Target, a DUF7848 domain-containing protein from Streptomyces: MTRESYAFRRFRVQADEEPDAETITATMQCAVCGQTGPTVEATKERTPEAQGKAALEAQKVAASWVETHQKDEREHFTFRLMVGLPYRLVPGEWQ

Starting binder, a 121-residue nanobody (VHH): QVQLVESGGGLVQAGGSLRLSCAASGFTISTASTHWYRQAPGKEREWVAAIYSGNGSTHYADSVKGRFTISRDNAKNTVYLQMNSLKPEDTAVYYCNVRDREGGILRREYWGQGTQVTVSA

Structure prediction before any mutation:
Amino acid sequence: MTRESYAFRRFRVQADEEPDAETITATMQCAVCGQTGPTVEATKERTPEAQGKAALEAQKVAASWVETHQKDEREHFTFRLMVGLPYRLVPGEWQ
Amino acid sequence: QVQLVESGGGLVQAGGSLRLSCAASGFTISTASTHWYRQAPGKEREWVAAIYSGNGSTHYADSVKGRFTISRDNAKNTVYLQMNSLKPEDTAVYYCNVRDREGGILRREYWGQGTQVTVSA
Repeated sequence: MTRESYAFRRFRVQADEEPDAETITATMQCAVCGQTGPTVEATKERTPEAQGKAALEAQKVAASWVETHQKDEREHFTFRLMVGLPYRLVPGEWQ
Repeated sequence: QVQLVESGGGLVQAGGSLRLSCAASGFTISTASTHWYRQAPGKEREWVAAIYSGNGSTHYADSVKGRFTISRDNAKNTVYLQMNSLKPEDTAVYYCNVRDREGGILRREYWGQGTQVTVSA
């Protein structure tokens, strides 16, 4: 049955649990010039402990780009590691 | 220009095997995540499996886990779906979907044209 209107519906933000959702991602960015290294996707795991370990491994791989960037921009000393957690809106109760 | 070409579909008896290919041109497939979807007539498109960028970690729908294996050959710029122990309910058009991200943001999403898999009883 097709819904008639979004205007009367609340939405909730929650972790994206769809089978095809993206994983946790990690991307290193130079804080001086804004250039980014490759986005690294963490392995999906079944338990929180294993997922945390996979996310940390992805962060380590993403952080290795600092050395690559430093070869080209020797005066850029500050960076930020960006971690992406997948979330989505889901329909809530009608308002 | 990016293109994805699926191949390897066909007619096979139940219990048999097929290997699907998704050959990419116009970009490096290892820098993106690749997904397989399938769609049977009159049904919604169903996600089947994924191989992620980088180290090639994989993830499967419960309905195919243990029977299907997704893999990547970086030298050939191609992703494969090995389908074993095929059942009639696996009959569908199979589509390759590639998601390319930059800075964590989905920049591009590509679909192939599909390859038919038919599993006879």

The site lay mainly on two target loop segments, Pro19 to Thr23 and Thr36 to Arg46, bordered by strand and helix residues. All structures and outcomes described here were computed, and none was measured in an assay. Numbering runs sequentially along each chain rather than by an antibody scheme.

In the starting model, binder framework residues Tyr37 and Trp47 packed against target Asp20, which also formed a salt bridge with Arg99 of CDR3. The binder's CDR2 lay along target Glu41, Thr43 and Lys44.

Round 1 introduced S57N/D100L/R101W, and predicted binding was much stronger. Binder Ser57 had rested against target Thr43, whereas Asn57 hydrogen-bonded to Glu45 and the Lys44 backbone. Binder Trp101 gave up the arginine's salt bridges to target Glu22 and Glu41, but packed on both, reached Thr25 and Thr39, and hydrogen-bonded to Glu41. Binder Ser53 lost its hydrogen bond to that glutamate, and position 100 made no steady contact before or after. The broad indole surface and the new amide bonds probably both helped. This variant became the current lead.

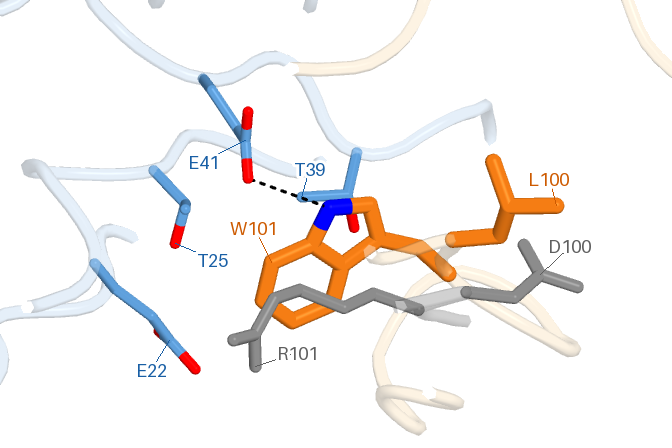
R101W and D100L near target Glu22, Thr25, Thr39 and Glu41, with old side chains gray, new ones orange and target residues blue. Each close-up shows one of several predicted models, with close polar atoms joined by dashes; the discussion ignores those that don't recur across predictions.

In round 2, Y52F/G104A/I105L produced a large predicted loss. Binder Phe52 kept the tyrosine's packing on target Thr23 and Lys44. In CDR3, Ala104 touched target Thr27 and Thr36 but lacked the glycine's backbone hydrogen bond to Thr39, and Leu105 lost the isoleucine's contact with Thr27. The added methyl group may have displaced the loop.

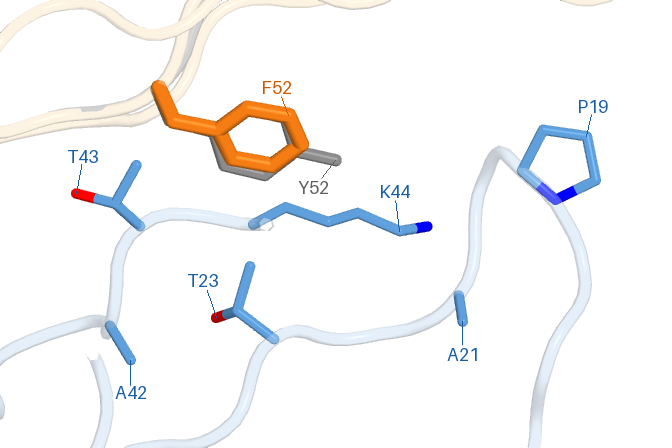
Y52F with surrounding target residues, including Thr23 and Lys44.

Round 3 tested S33N/S53R/N57D, and the predicted effect was negative. Binder Arg53 gained a hydrogen bond to the target's Glu41 backbone, but Asn33 in CDR1 lost the serine's bond to that residue. Binder Asp57 made no steady contact, plausibly because its carboxylate cannot donate hydrogen bonds and would repel target Glu45. Neighboring Thr58 and His59 also lost their bonds to target Arg46 and Lys44.

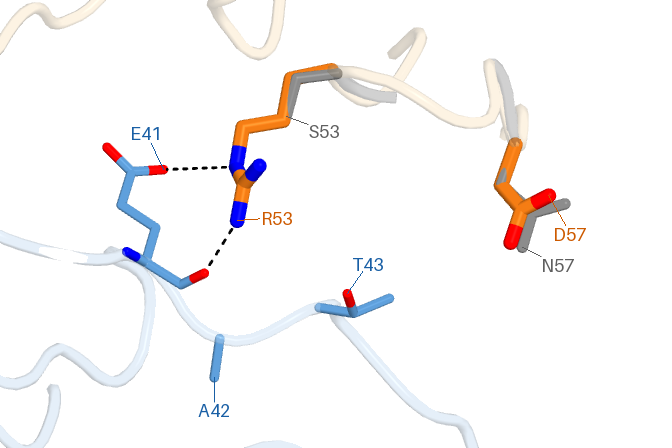
S53R and N57D near target Glu41, Ala42 and Thr43, with the old binder laid onto the new pose.

With Y52W/S53K/R99N in round 4, predicted binding was far weaker. The complex could not be modelled reliably, so the new contacts were unknown. Shortening binder Arg99 removed the charge that had paired with target Asp20, and tryptophan may have been too bulky between target Thr23 and Lys44.

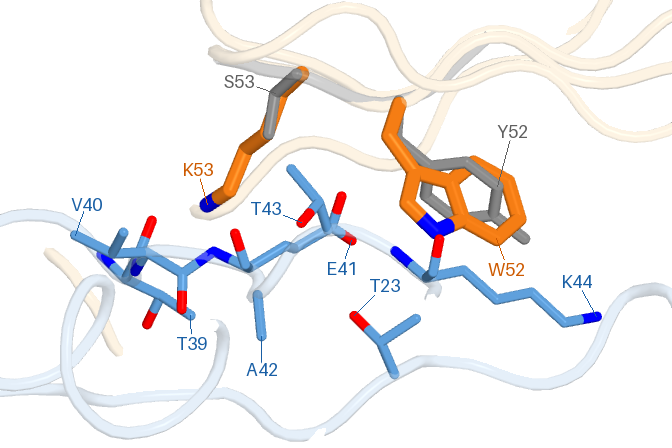
Y52W and S53K laid onto the earlier pose, near target Thr23, Glu41 and Lys44.

The round 5 variant, T58S/G104T/I105A, was markedly inferior by the score. Binder Thr104 packed on target Thr36 and Met82, but the backbone bond to Thr39 disappeared. Binder Ala105 no longer reached target Thr27, and Ser58 lost the backbone bond to target Arg46, suggesting that both CDR2 and CDR3 had loosened.

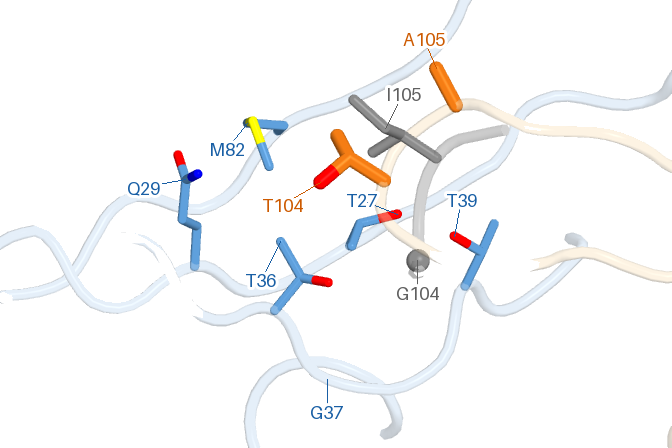
G104T and I105A near target Thr27, Thr36, Thr39 and Met82.

Round 6 combined H59Q/G103L/I105N and gave a predicted loss. Binder His59 had packed on target Lys44 and Arg46 and bonded to the Lys44 backbone, while Gln59 met only Pro19. In CDR3, Leu103 lacked the glycine's backbone bond to target Thr36, and polar Asn105 merely grazed Thr27. A new hydrogen bond from binder Asn55 to target Glu45 apparently did not compensate.

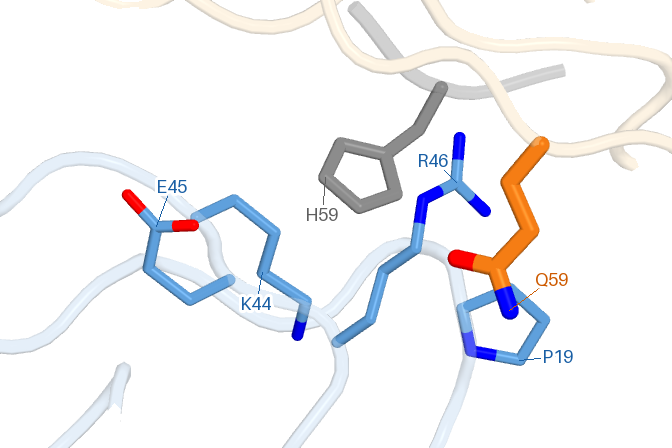
H59Q with target Pro19, Lys44, Glu45 and Arg46.

For N55P/W101I/G104F in round 7, the predicted effect was strongly negative. No dependable binding mode emerged. Binder Asn55 had made little contact, but isoleucine lacked the broad face and hydrogen-bond donor of Trp101, and phenylalanine added bulk where the binder backbone had met target Thr39.

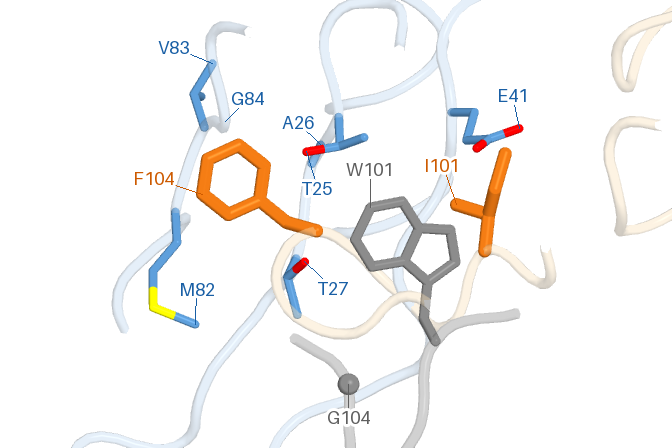
G104F and W101I laid onto the earlier pose, near target Thr25, Thr27, Glu41 and Met82.

In round 8, H35R/W101M/G103Q left predicted binding much weaker, and the binder's placement was uncertain. Binder His35 had packed on target Asp20, where arginine offered a complementary charge but needed more room. Flexible methionine was probably a poor replacement for the indole at binder position 101.

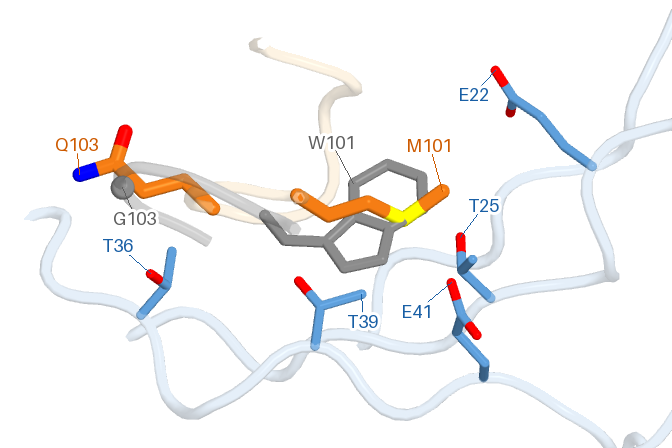
W101M and G103Q with target Glu22, Thr25, Thr36, Thr39 and Glu41.

Round 9 brought S33N/R99N/W101Y and a large predicted loss. The model did not settle on a credible complex. Binder Ser33 and Trp101 had both hydrogen-bonded to target Glu41, and Arg99 had held target Asp20, so the substitutions may have disturbed both acidic anchors together.

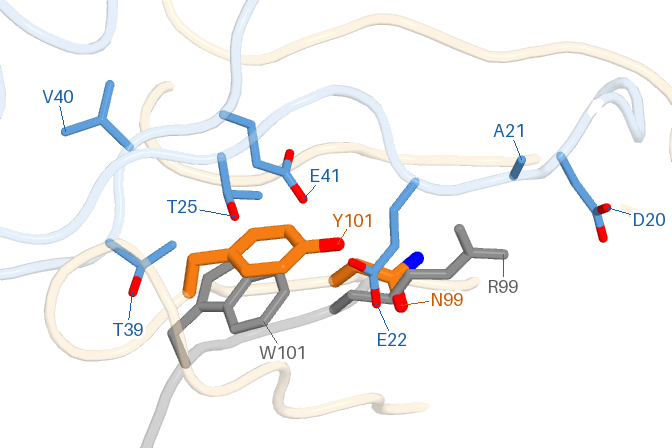
W101Y and R99N laid onto the earlier pose, near target Asp20, Glu22 and Glu41.

N57G/G103L/G104A, in round 10, was far inferior to the current lead by the score. Its contacts could not be assigned with confidence. Glycine at binder position 57 removed the amide that had engaged target Lys44 and Glu45, while the added CDR3 side chains may have hindered the backbone's approach to target Thr36 and Thr39.

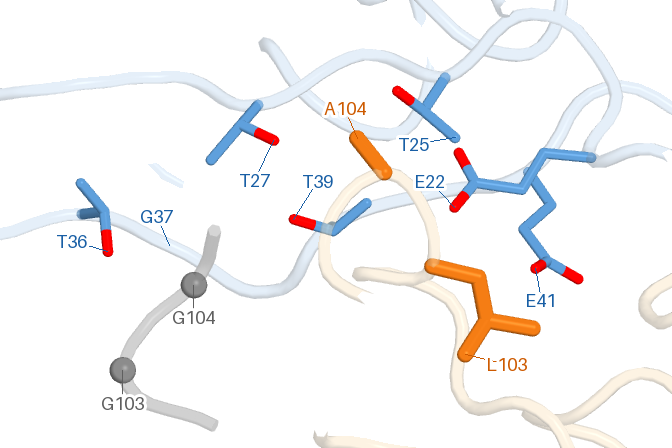
G104A and G103L laid onto the earlier pose, near target Thr27, Thr36 and Thr39.

Round 11 changed CDR3 with W101V/G103L/G104T, and predicted binding weakened sharply. The orientation of the binder was unresolved. Valine could cover little of the target surface that Trp101 had spanned, and replacing both glycines probably restricted the loop's shape.

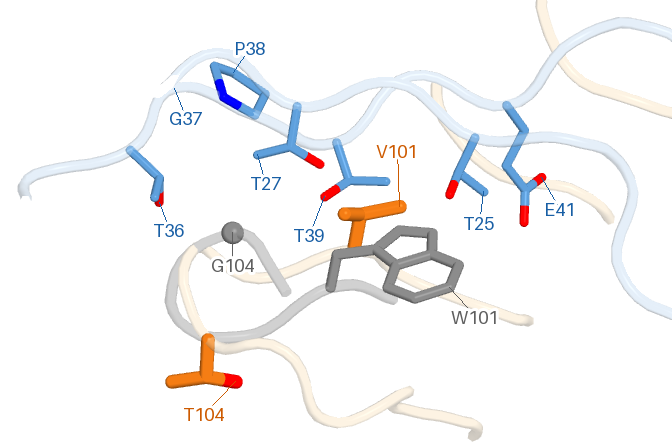
W101V and G104T laid onto the earlier pose, near target Thr25, Thr39 and Glu41.

Y52R/N55H/G103Y had a strongly negative predicted effect in round 12. No trustworthy arrangement was found. Arginine replaced a binder ring that had packed on target Lys44, possibly bringing like charges together, and tyrosine placed a large side chain where binder Gly103 had bonded to target Thr36.

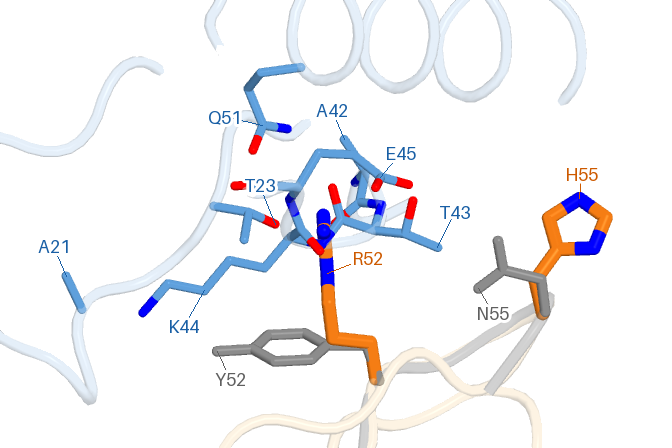
Y52R and N55H laid onto the earlier pose, near target Thr23, Lys44 and Glu45.

In round 13, H35L/N57V/G104T led to much weaker predicted binding. Binder Val57 packed on target Thr43 but could not reproduce the asparagine's hydrogen bonds, and those of binder Thr58 and His59 vanished too, although Ser53 regained its bond to target Glu41. Binder Leu35 scarcely reached target Asp20. Here binder Thr104 retained the backbone bond to target Thr39, so that bond did not strictly require glycine, and the loss may have arisen largely in CDR2.

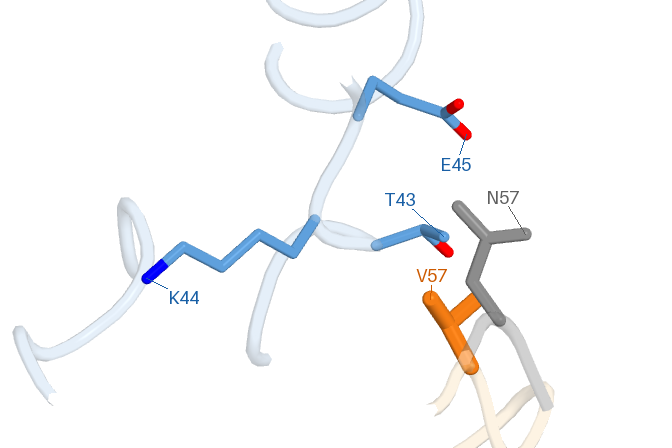
N57V with target Thr43, Lys44 and Glu45.

Round 14 applied Y52W/T58N/R99L, with a large predicted loss. The modelled complex was too uncertain to interpret. Leucine at binder position 99 could offer target Asp20 neither a charge nor a side-chain hydrogen bond, but the two CDR2 substitutions could also have contributed.

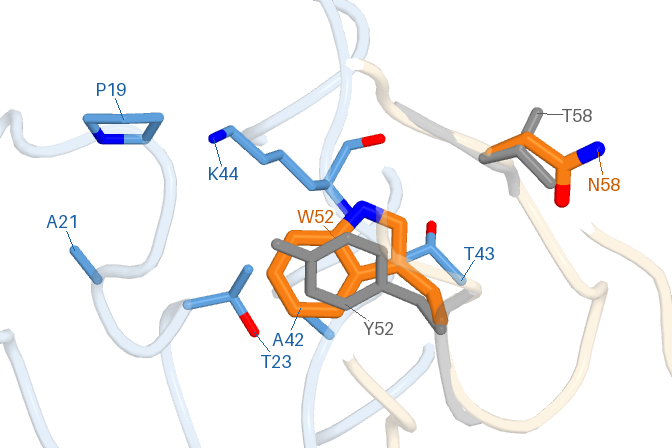
Y52W and T58N laid onto the earlier pose, near target Thr23, Thr43 and Lys44.

The I29L/T34M/W101Y variant of round 15 was inferior by the score. Neither CDR1 position made steady target contact before or after. Binder Tyr101 still packed on target Glu22 and Thr39 but lost Thr25 and Glu41. The smaller ring was the likeliest cause, although effects on the shape of CDR1 could not be excluded.

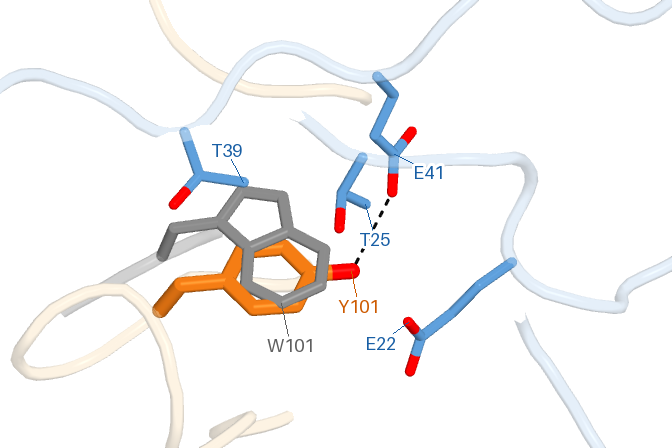
W101Y with target Glu22, Thr25, Thr39 and Glu41.

In round 16, S33E/I105L/R107Q made predicted binding far weaker, and no reliable interface was obtained. Glutamate put a negative charge where binder Ser33 had bonded to target Glu41, and glutamine removed the charge that binder Arg107 had paired with target Glu22. Both changes probably suited this acidic patch poorly.

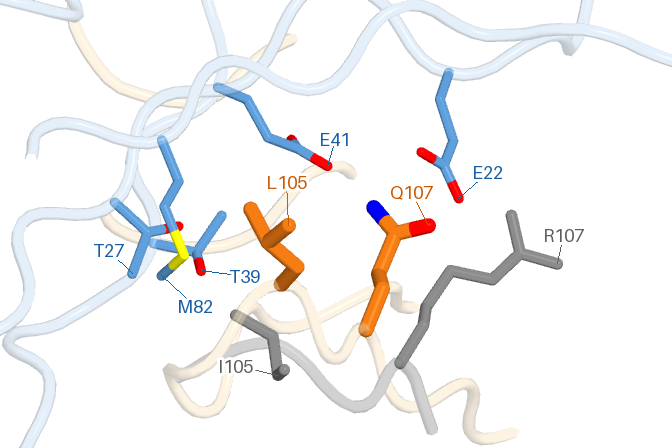
R107Q and I105L laid onto the earlier pose, near target Glu22, Thr27 and Met82.

Round 17 introduced S53R/E102P/I105L and yielded a predicted gain. Binder Ser53 had only brushed the target, whereas Arg53 packed on Val40, bonded to the Glu41 backbone and formed a salt bridge with Glu57 on a target helix. Binder Leu105 kept the contact with target Thr27 and added Met82. Position 102 made no steady contact either way, though proline may have stiffened CDR3. S53R and I105L had each appeared in inferior variants, suggesting that their value depended on the accompanying substitutions. This variant became the current lead.

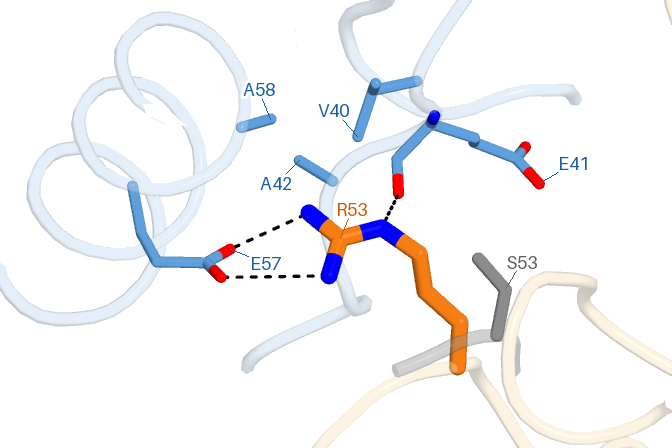
S53R with target Val40, Glu41, Ala42, Glu57 and Ala58.

The best design overall carried S53R/S57N/D100L/R101W/E102P/I105L, from rounds 1 and 17. Its interface was modelled confidently, and its predicted binding was much stronger than that of the starting nanobody.

Final binder: QVQLVESGGGLVQAGGSLRLSCAASGFTISTASTHWYRQAPGKEREWVAAIYRGNGNTHYADSVKGRFTISRDNAKNTVYLQMNSLKPEDTAVYYCNVRLWPGGLLRREYWGQGTQVTVSA

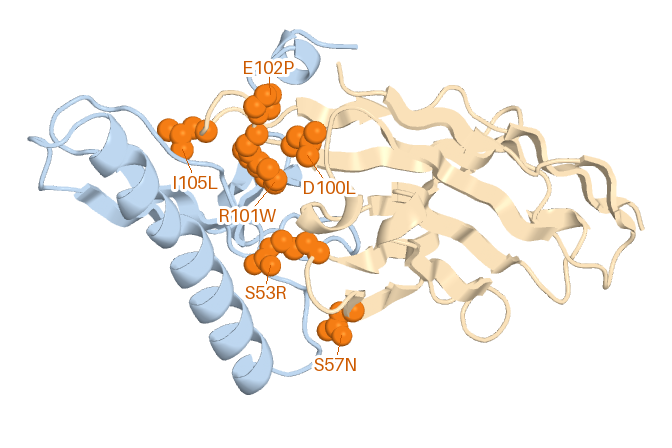
The final complex, with the target pale blue, the binder pale orange and side chains that differ from the start as orange spheres.

The predictions favored a binder that met the target's acidic residues with hydrogen-bond donors and positive charges: Tyr37 and Arg99 at target Asp20, Ser33 at target Glu41, Arg107 at target Glu22 and Arg53 at target Glu57. Along target Lys44 to Arg46, they favored an amide at binder position 57, supported by Thr58 and His59. Packing came from binder Trp47 and Tyr52, a large aromatic at 101 across target Thr25, Thr39 and Glu41, and a branched hydrophobic side chain at 105 against target Thr27 and Met82. No substitution was tested alone, so individual contributions remained inferences. On that basis, the predictions argued against acidic residues at binder positions 33 and 57, smaller replacements for Trp101, neutralizing Arg99 or Arg107, and adding side chains at Gly103 or Gly104.